# A nanobody against a Pseudomonas DUF3077 protein

A helical surface that mixes charged and nonpolar side chains poses a double problem: a binder must cover the hydrocarbon while replacing the water it strips from polar groups. This site on a DUF3077 domain-containing protein from Pseudomonas is such a surface.

Target sequence: MHAKHLAISGDRTGAIAQWELILRDEAALLENPGRHHKTLLIQAHTLHRLHLITRDDLSDLLEQADGALAYAVEALIDCHSGDQAG

Starting nanobody (VHH): DVQLVESGGGLVQPGGSLRLSCVASGFIFQIDNMGWVRQAPGKGLEWVSDIRLSGTATYADSVKGRFAISRDNAKNTLYLQMNRLKPEDTAVYYCARHSLAGFPGTPEALDIAGQGTQVTVSS

This is the structural model for those sequences.
Amino acid sequence: MHAKHLAISGDRTGAIAQWELILRDEAALLENPGRHHKTLLIQAHTLHRLHLITRDDLSDLLEQADGALAYAVEALIDCHSGDQAG
Amino acid sequence: DVQLVESGGGLVQPGGSLRLSCVASGFIFQIDNMGWVRQAPGKGLEWVSDIRLSGTATYADSVKGRFAISRDNAKNTLYLQMNRLKPEDTAVYYCARHSLAGFPGTPEALDIAGQGTQVTVSS
């Protein structure tokens, strides 16, 4: 109950801003894209379940989360290819 | 460090056209929603247009049908094509990262980081 009480003190603006900090953490994203993506999805759905964001907000956050995963996968493929002699 | 560099402004006659550019660095451009705001002399910020990472665009009623926002993710560049310009379009134009923490269609949703580019529509 303490964790839920502390989370309730946040509003839509703060909740989305905090989620966006995770989204934009490129180091964490590239270190483990699958874990990073799962964290973004779980937290976005939690915000919606807690009624801090709307379904339209959730759809928008999920779109960005998927974009970050695609970016990271492509970046790591290029990194492996880029290790070849130039 | 986030950098946004706007360019392409200038002096044009009513009915003219301009294309603004915004080169981005210091963040993952291709996953962020982006937008344009403008500030007329002595006035507050006015939202102009947003574009999602998918390319889906929305516009303020005052510019709908005249302005077109676009992005080139390979060049980290955001564009605003402005046609049929009117004196009331005179403003400093800023590009910005969109934050979903602000409501769509408001200037509060946009984080300005650059100096902007001046557009002046005058005879």
């Amino acid at each position: 109950m303490h964790a839920k009480h502390l989370a309730i003190s946040g509003d839509r603006t703060g909740a989305i801003a905090q989620w966006e900090l995770i989204l934009r953490d490129e180091a964490a994203l590239l270190e483990n894209p699958g874990r990073h993506h799962k964290t973004l999805l779980i937290q976005a759905h939690t915000l919606h379940r807690l009624h801090l964001i709307t379904r339209d907000d959730l759809s928008d956050l999920l779109e960005q989360a998927d974009g970050a995963l695609a970016y990271a996968v492509e970046a790591l493929i290029d990194c492996h290819s880029g290790d070849q002699a130039g | 460090d986030v950098q946004l560099v706007e360019s392409g402004g200038g002096l044009v006659q009513p009915g003219g056209s301009l294309r603004l550019s915004c080169v981005a660095s210091g963040f993952i451009f291709q996953i962020d929603n982006m937008g344009w705001v403008r500030q007329a002399p002595g006035k507050g910020l006015e939202w102009v247009s947003d574009i999602r990472l998918s390319g889906t665009a929305t516009y303020a009623d005052s510019v709908k049908g005249r302005f077109a926002i676009s992005r080139d993710n390979a060049k980290n560049t955001l564009y605003l094509q402005m046609n049929r310009l009117k004196p009331e379009d005179t403003a400093v134009y800023y590009c910005a990262r969109h934050s979903l923490a602000g409501f769509p269609g408001t200037p509060e949703a946009l984080d300005i980081a650059g100096q902007g580019t001046q557009v002046t529509v005058s005879s």

All structures here are modelled, and all binding effects are computed from them rather than measured. Numbering is sequential along each chain, with no antibody scheme.

The binder's first loop, CDR1, meets target Leu23, Arg24 and Tyr71. CDR2 faces target Asp60, Glu63 and Gln64, while CDR3 reaches target Arg12, Glu20 and Leu61. Each design mutates the parent, the best binder so far, beginning with the starting nanobody.

## D32N

Asp32 in CDR1 forms a salt bridge with target Arg24. Following D32N, the binder is predicted to bind about as strongly as before. Asn32 hydrogen-bonds to Arg24, and binder Asp111 takes up a salt bridge with it, which may offset the lost charge. The parent is retained.

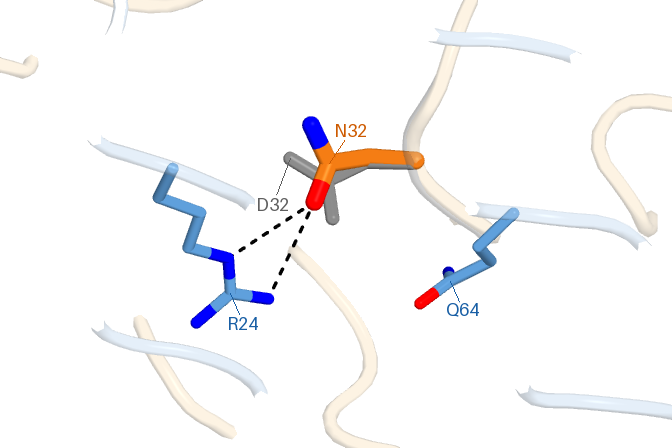
D32N beside target Arg24 and Gln64, with the old side chain gray, the new one orange and target residues blue. The close-ups each come from a single predicted structure, whose polar contacts are dashed; the text goes by what most predictions agree on, which may be fewer bonds.

## L53Y

Leu53 in CDR2 rests against target Glu63 and Gln64. With L53Y applied, predicted binding is reduced. Tyr53 keeps both contacts and adds a hydrogen bond to Glu63, so the contacts do not explain the loss. Leu53 stays.

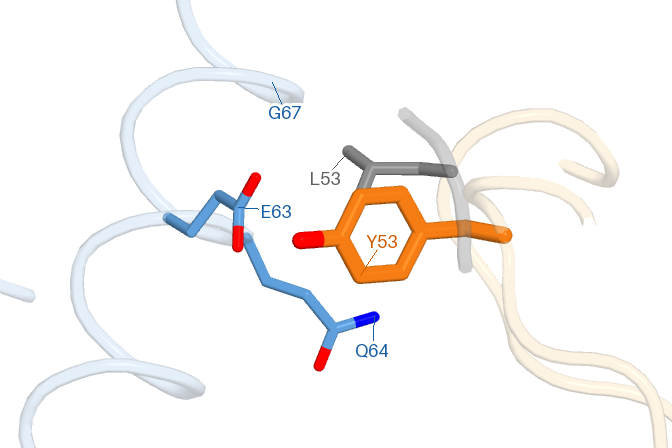
L53Y beside target Glu63, Gln64 and Gly67.

## S54N and L100V

Binder Ser54 hydrogen-bonds to target Glu63. Leu100 in CDR3 lies against target Asp60 and Leu61, its backbone bonding to Arg12 and Glu20. Carrying S54N and L100V, the binder is expected to attach less firmly.

Asn54 preserves the Glu63 bond, while Val100 touches target Ile16 and Leu61 but loses Asp60 and Arg12. A β-branched residue may suit this loop poorly, though neither mutation is tested alone. Both are dropped.

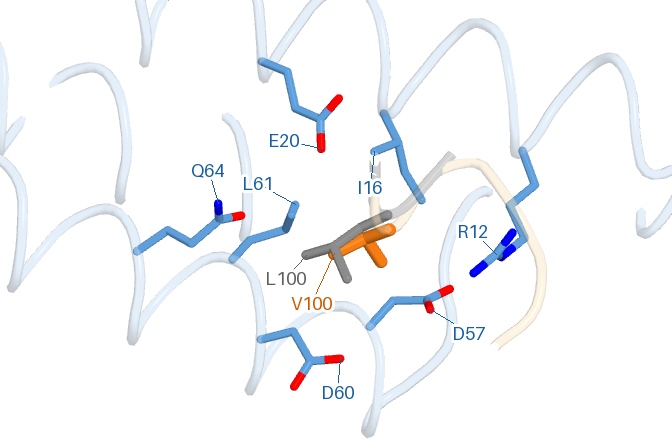
L100V among target Arg12, Ile16, Glu20, Asp60 and Leu61.

## S99G

Ser99 in CDR3 hydrogen-bonds to target Glu20. With S99G in place, the target is predicted to be engaged worse than by the parent. Gly99 only grazes target Glu20 and Arg24, and binder Ala101 loses its backbone bond to target Arg12. Serine, which stays, probably steadies the loop as well as bonding directly.

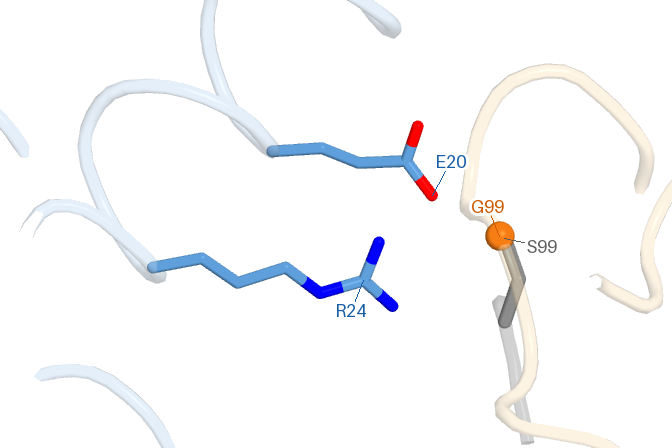
S99G beside target Glu20 and Arg24.

## I28L and A101H

Binder Ile28 contacts target Glu26 and Tyr71. Binder Ala101 fits against target Thr13 and Ile16, with backbone bonds to Arg12 and Thr13. Were the binder to take on I28L and A101H, the computed result would be weaker binding.

Both new residues keep their packing partners, but the Thr13 bond disappears, as do the bonds from binder Ser99 and Leu100 to the target. The bulkier histidine may displace CDR3, although Leu28 could also contribute. Neither is kept.

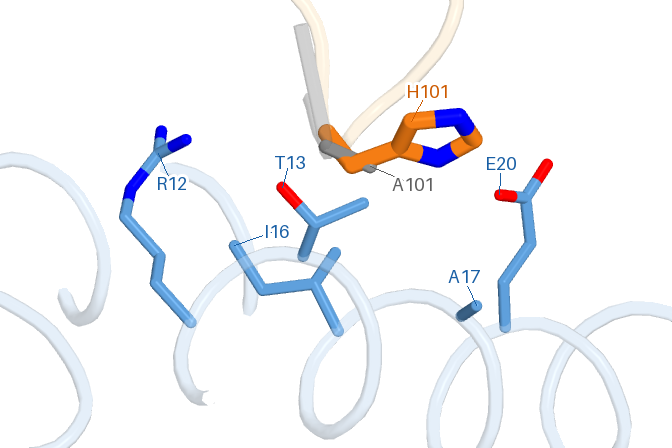
A101H among target Arg12, Thr13, Ile16 and Glu20.

## D32Y

Binder Asp32, the partner of target Arg24, becomes aromatic. Following D32Y, the binder is predicted to bind more weakly. Tyr32 makes only glancing contact with target Arg24 and Gln64, and binder Arg97 no longer leans on Arg24. Unlike asparagine, tyrosine forms no replacement hydrogen bond, which may explain the difference. Asp32 stays.

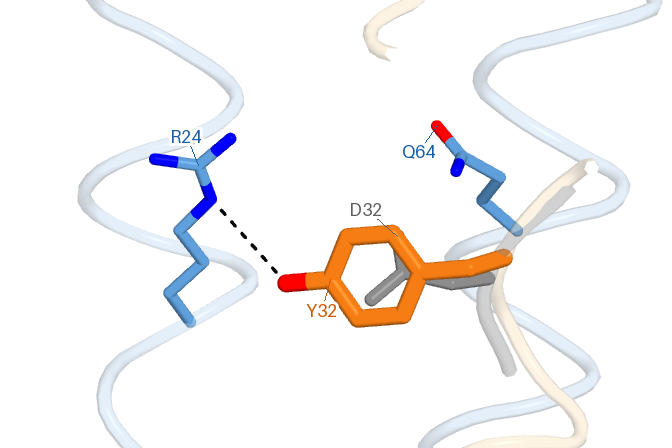
D32Y beside target Arg24 and Gln64.

## I28Y and Q30I

Ile28 and Gln30 in CDR1 both touch target Tyr71. With I28Y and Q30I applied, predicted binding is greatly reduced. No reliable arrangement of the complex emerges, so the new contacts are unknown and neither mutation can be singled out. The parent stands.

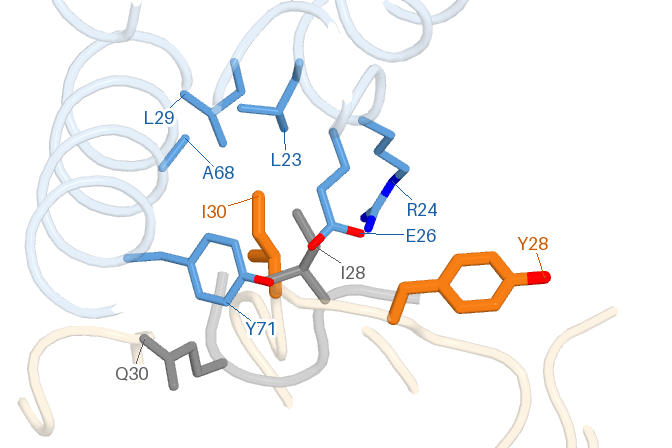
I28Y and Q30I with target Leu23, Glu26, Leu29 and Tyr71.

## I28F

Binder Ile28, against target Glu26 and Tyr71, now changes alone. Carrying I28F, the binder is expected to attach far less firmly. Phe28 keeps those neighbors and reaches target Arg24, but binder Ser99 and Leu100 lose their hydrogen bonds to the target. The larger ring may shift the whole binder at CDR3's expense, and it is not adopted.

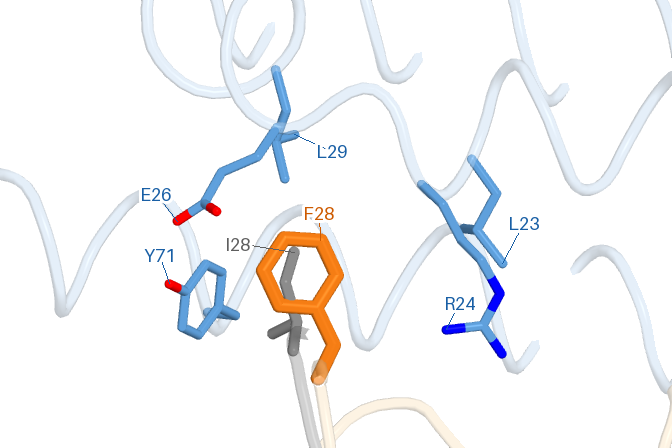
I28F among target Arg24, Glu26 and Tyr71.

## L53Y and L100G

Binder Leu53 covers target Glu63 and Gln64, and binder Leu100 covers target Asp60 and Leu61. With L53Y and L100G in place, modelled engagement is worse than the parent's.

Tyr53 again bonds to Glu63. Gly100 merely brushes target Ala17 and Glu20, and binder Ser99 and Ala101 lose bonds to target Glu20 and Arg12, respectively. Glycine may loosen the loop, but L53Y is already unfavorable alone, so its share is uncertain. Both are dropped.

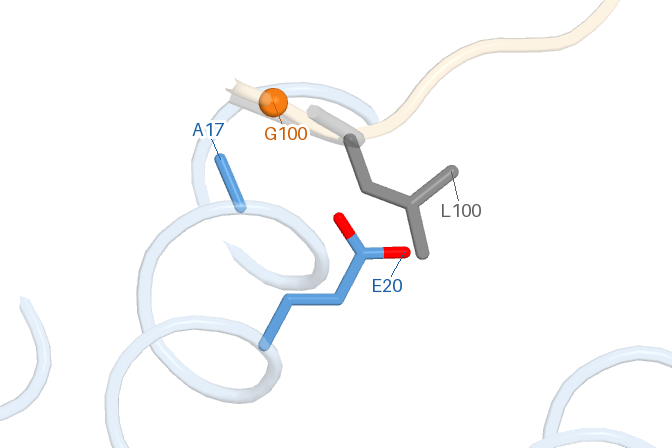
L100G near target Ala17 and Glu20, with the parent superimposed on the new pose.

## I28F and L53T

Binder Ile28 meets target Glu26 and Tyr71, while binder Leu53 meets target Glu63 and Gln64. Were the binder to take on I28F and L53T, the predicted result would be a large loss of binding. The binder cannot be placed with confidence. I28F alone also causes a large loss, leaving the role of Thr53 unresolved. Neither is kept.

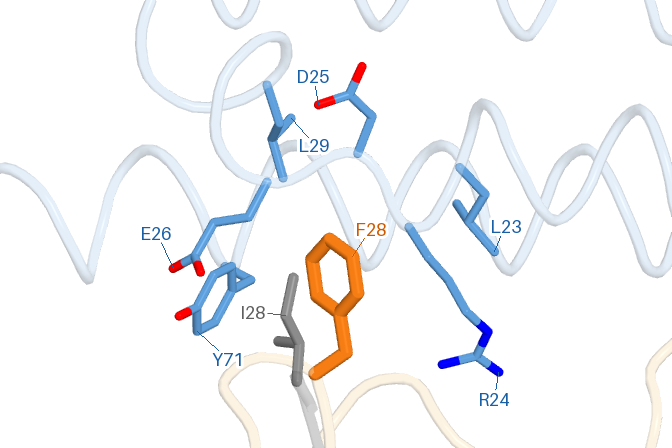
I28F with target Leu23, Arg24, Glu26 and Tyr71.

## I28N

An amide replaces the hydrocarbon of binder Ile28 beside target Glu26 and Tyr71. Following I28N, the binder is predicted to bind much more weakly. Asn28 retains both neighbors and even hydrogen-bonds to Tyr71. However, binder Ile31 trades target Gly67 for Tyr71, and binder Leu53 leaves target Glu63. Isoleucine, which stays, probably seats the binder through both shape and nonpolar character.

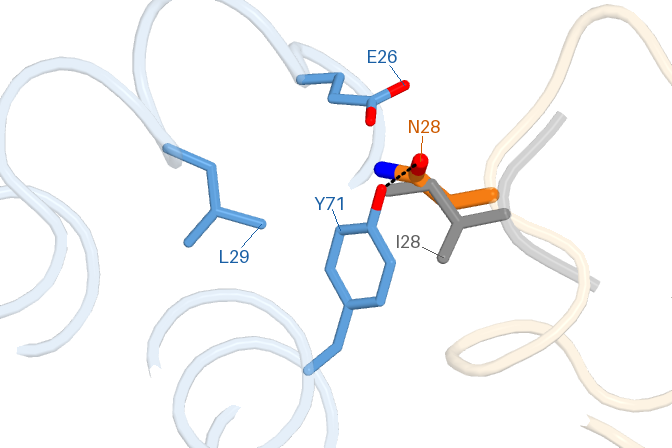
I28N beside target Glu26, Leu29 and Tyr71.

## L100N

Binder Leu100 touches target Asp60 and Leu61 and bonds through its backbone to Arg12 and Glu20. With L100N applied, predicted binding is enhanced.

Asn100 keeps the backbone bonds and the Leu61 contact, gives up Asp60, and gains a hydrogen bond to target Gln64. Asparagine branches at the same carbon as leucine, so it plausibly preserves the loop's shape better than valine or glycine while suiting the polar surroundings. This design becomes the parent.

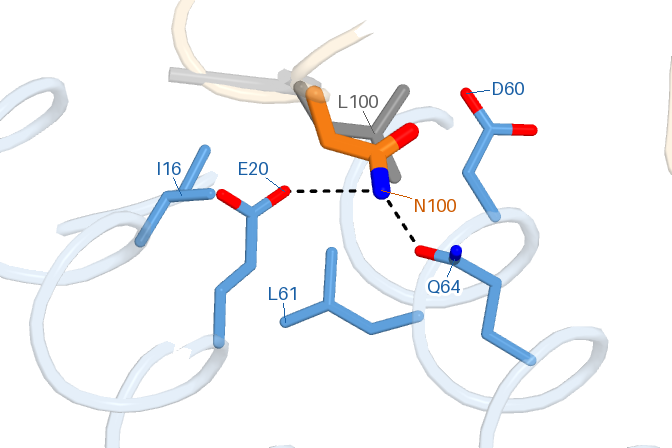
L100N among target Glu20, Asp60, Leu61 and Gln64.

## Q30L and I31Q

Binder Gln30 touches target Tyr71. Binder Ile31 nestles against target Leu23, Gly67 and Ala68, with a backbone bond to Gln64. Carrying Q30L and I31Q, the binder is expected to attach far less firmly. The model yields no dependable pose. Burying an amide on that nonpolar patch is a plausible cost, but Q30L may share responsibility. Both are dropped.

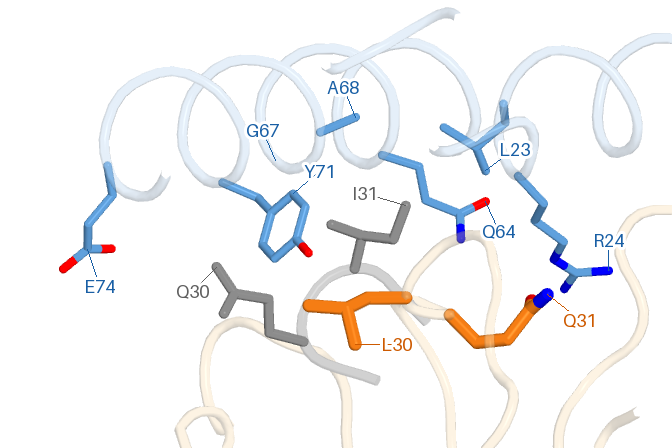
Q30L and I31Q superimposed on the parent's pose, near target Leu23, Gly67, Ala68 and Tyr71.

## A101R

Ala101 in CDR3 sits against target Thr13 and Ile16, its backbone bonded to Arg12. With A101R in place, the target is predicted to be engaged less well than by the parent. Arg101 keeps these contacts, touches target Ala17 and forms a salt bridge with Glu20. Confining and desolvating a long charged side chain may cost more than it returns. Ala101 stays.

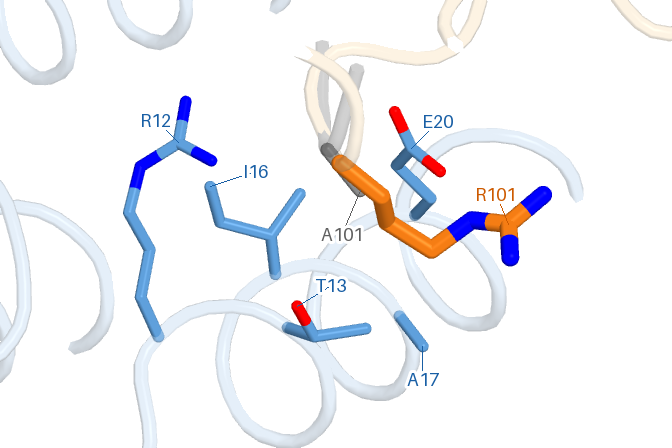
A101R among target Thr13, Ile16, Ala17 and Glu20.

## F103K

In the parent, Phe103 in CDR3 only skims target Arg12. Were the binder to take on F103K, the computed result would be improved binding. Lys103 makes no persistent target contact, so no direct interaction explains the gain. Lysine may better tolerate solvent or complement the site's acidic residues. F103K joins L100N in the parent.

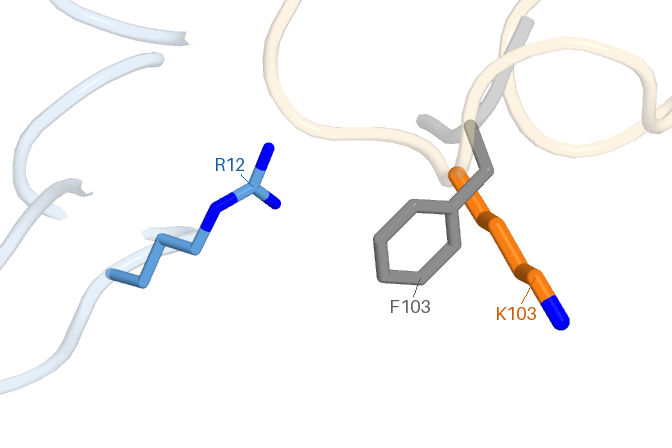
F103K near target Arg12.

## P104R and L110Y

Neither Pro104 nor Leu110 in CDR3 holds a lasting contact with the target. Following P104R and L110Y, the binder is predicted to bind more strongly.

Arg104 forms a salt bridge with target Asp60, while Tyr110 finds no regular partner. Binder Asp111 also comes near the like-charged target Glu20. The new bridge is the likeliest benefit, but the mutations are not separated, and either could reshape the loop. Both are carried forward.

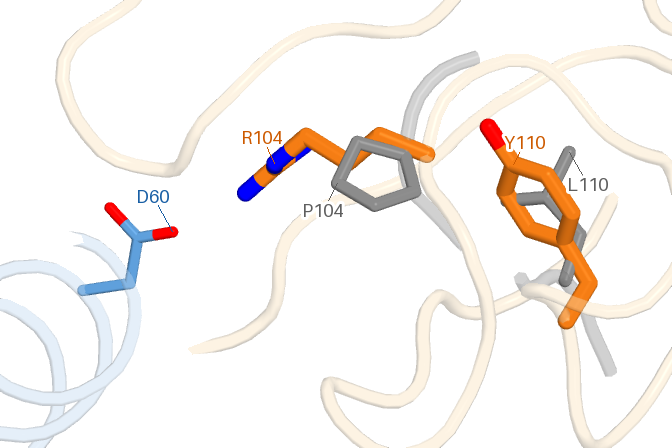
P104R and L110Y with target Asp60.

## The binder carrying L100N, F103K, P104R and L110Y

This design is the best overall, with a confidently modelled interface and predicted binding far better than the starting nanobody's.

Its sequence: DVQLVESGGGLVQPGGSLRLSCVASGFIFQIDNMGWVRQAPGKGLEWVSDIRLSGTATYADSVKGRFAISRDNAKNTLYLQMNRLKPEDTAVYYCARHSNAGKRGTPEAYDIAGQGTQVTVSS

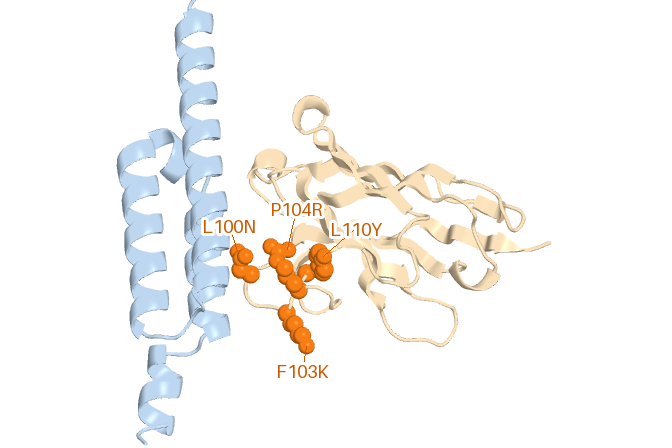
The whole complex, with the target pale blue, the binder pale orange and the side chains changed by L100N, F103K, P104R and L110Y as orange spheres.

## What this target wants from a binder

In CDR1, the predictions favor aliphatic side chains: Ile28 against target Glu26 and Tyr71 and, on less direct evidence, Ile31 over target Leu23, Gly67 and Ala68. Binder position 32 suits aspartate or asparagine as a partner for target Arg24. In CDR2, the favored design keeps Leu53 and the unvaried Arg52, which pairs with target Asp60 and Glu63.

In CDR3, the predictions favor compact residues that preserve hydrogen bonds to target Arg12 and Glu20: Ser99, Ala101 and Asn100, which also reaches target Gln64. Further along the loop, they favor Lys103 and, tested only alongside Tyr110, Arg104 facing target Asp60.

They disfavor aromatic or polar replacements for binder Ile28, tyrosine at 32 or 53, glycine at 99 and possibly 100, and bulk at 101. An added hydrogen bond or salt bridge does not by itself improve predicted binding, and seems most useful when the side chain also fits the existing interface.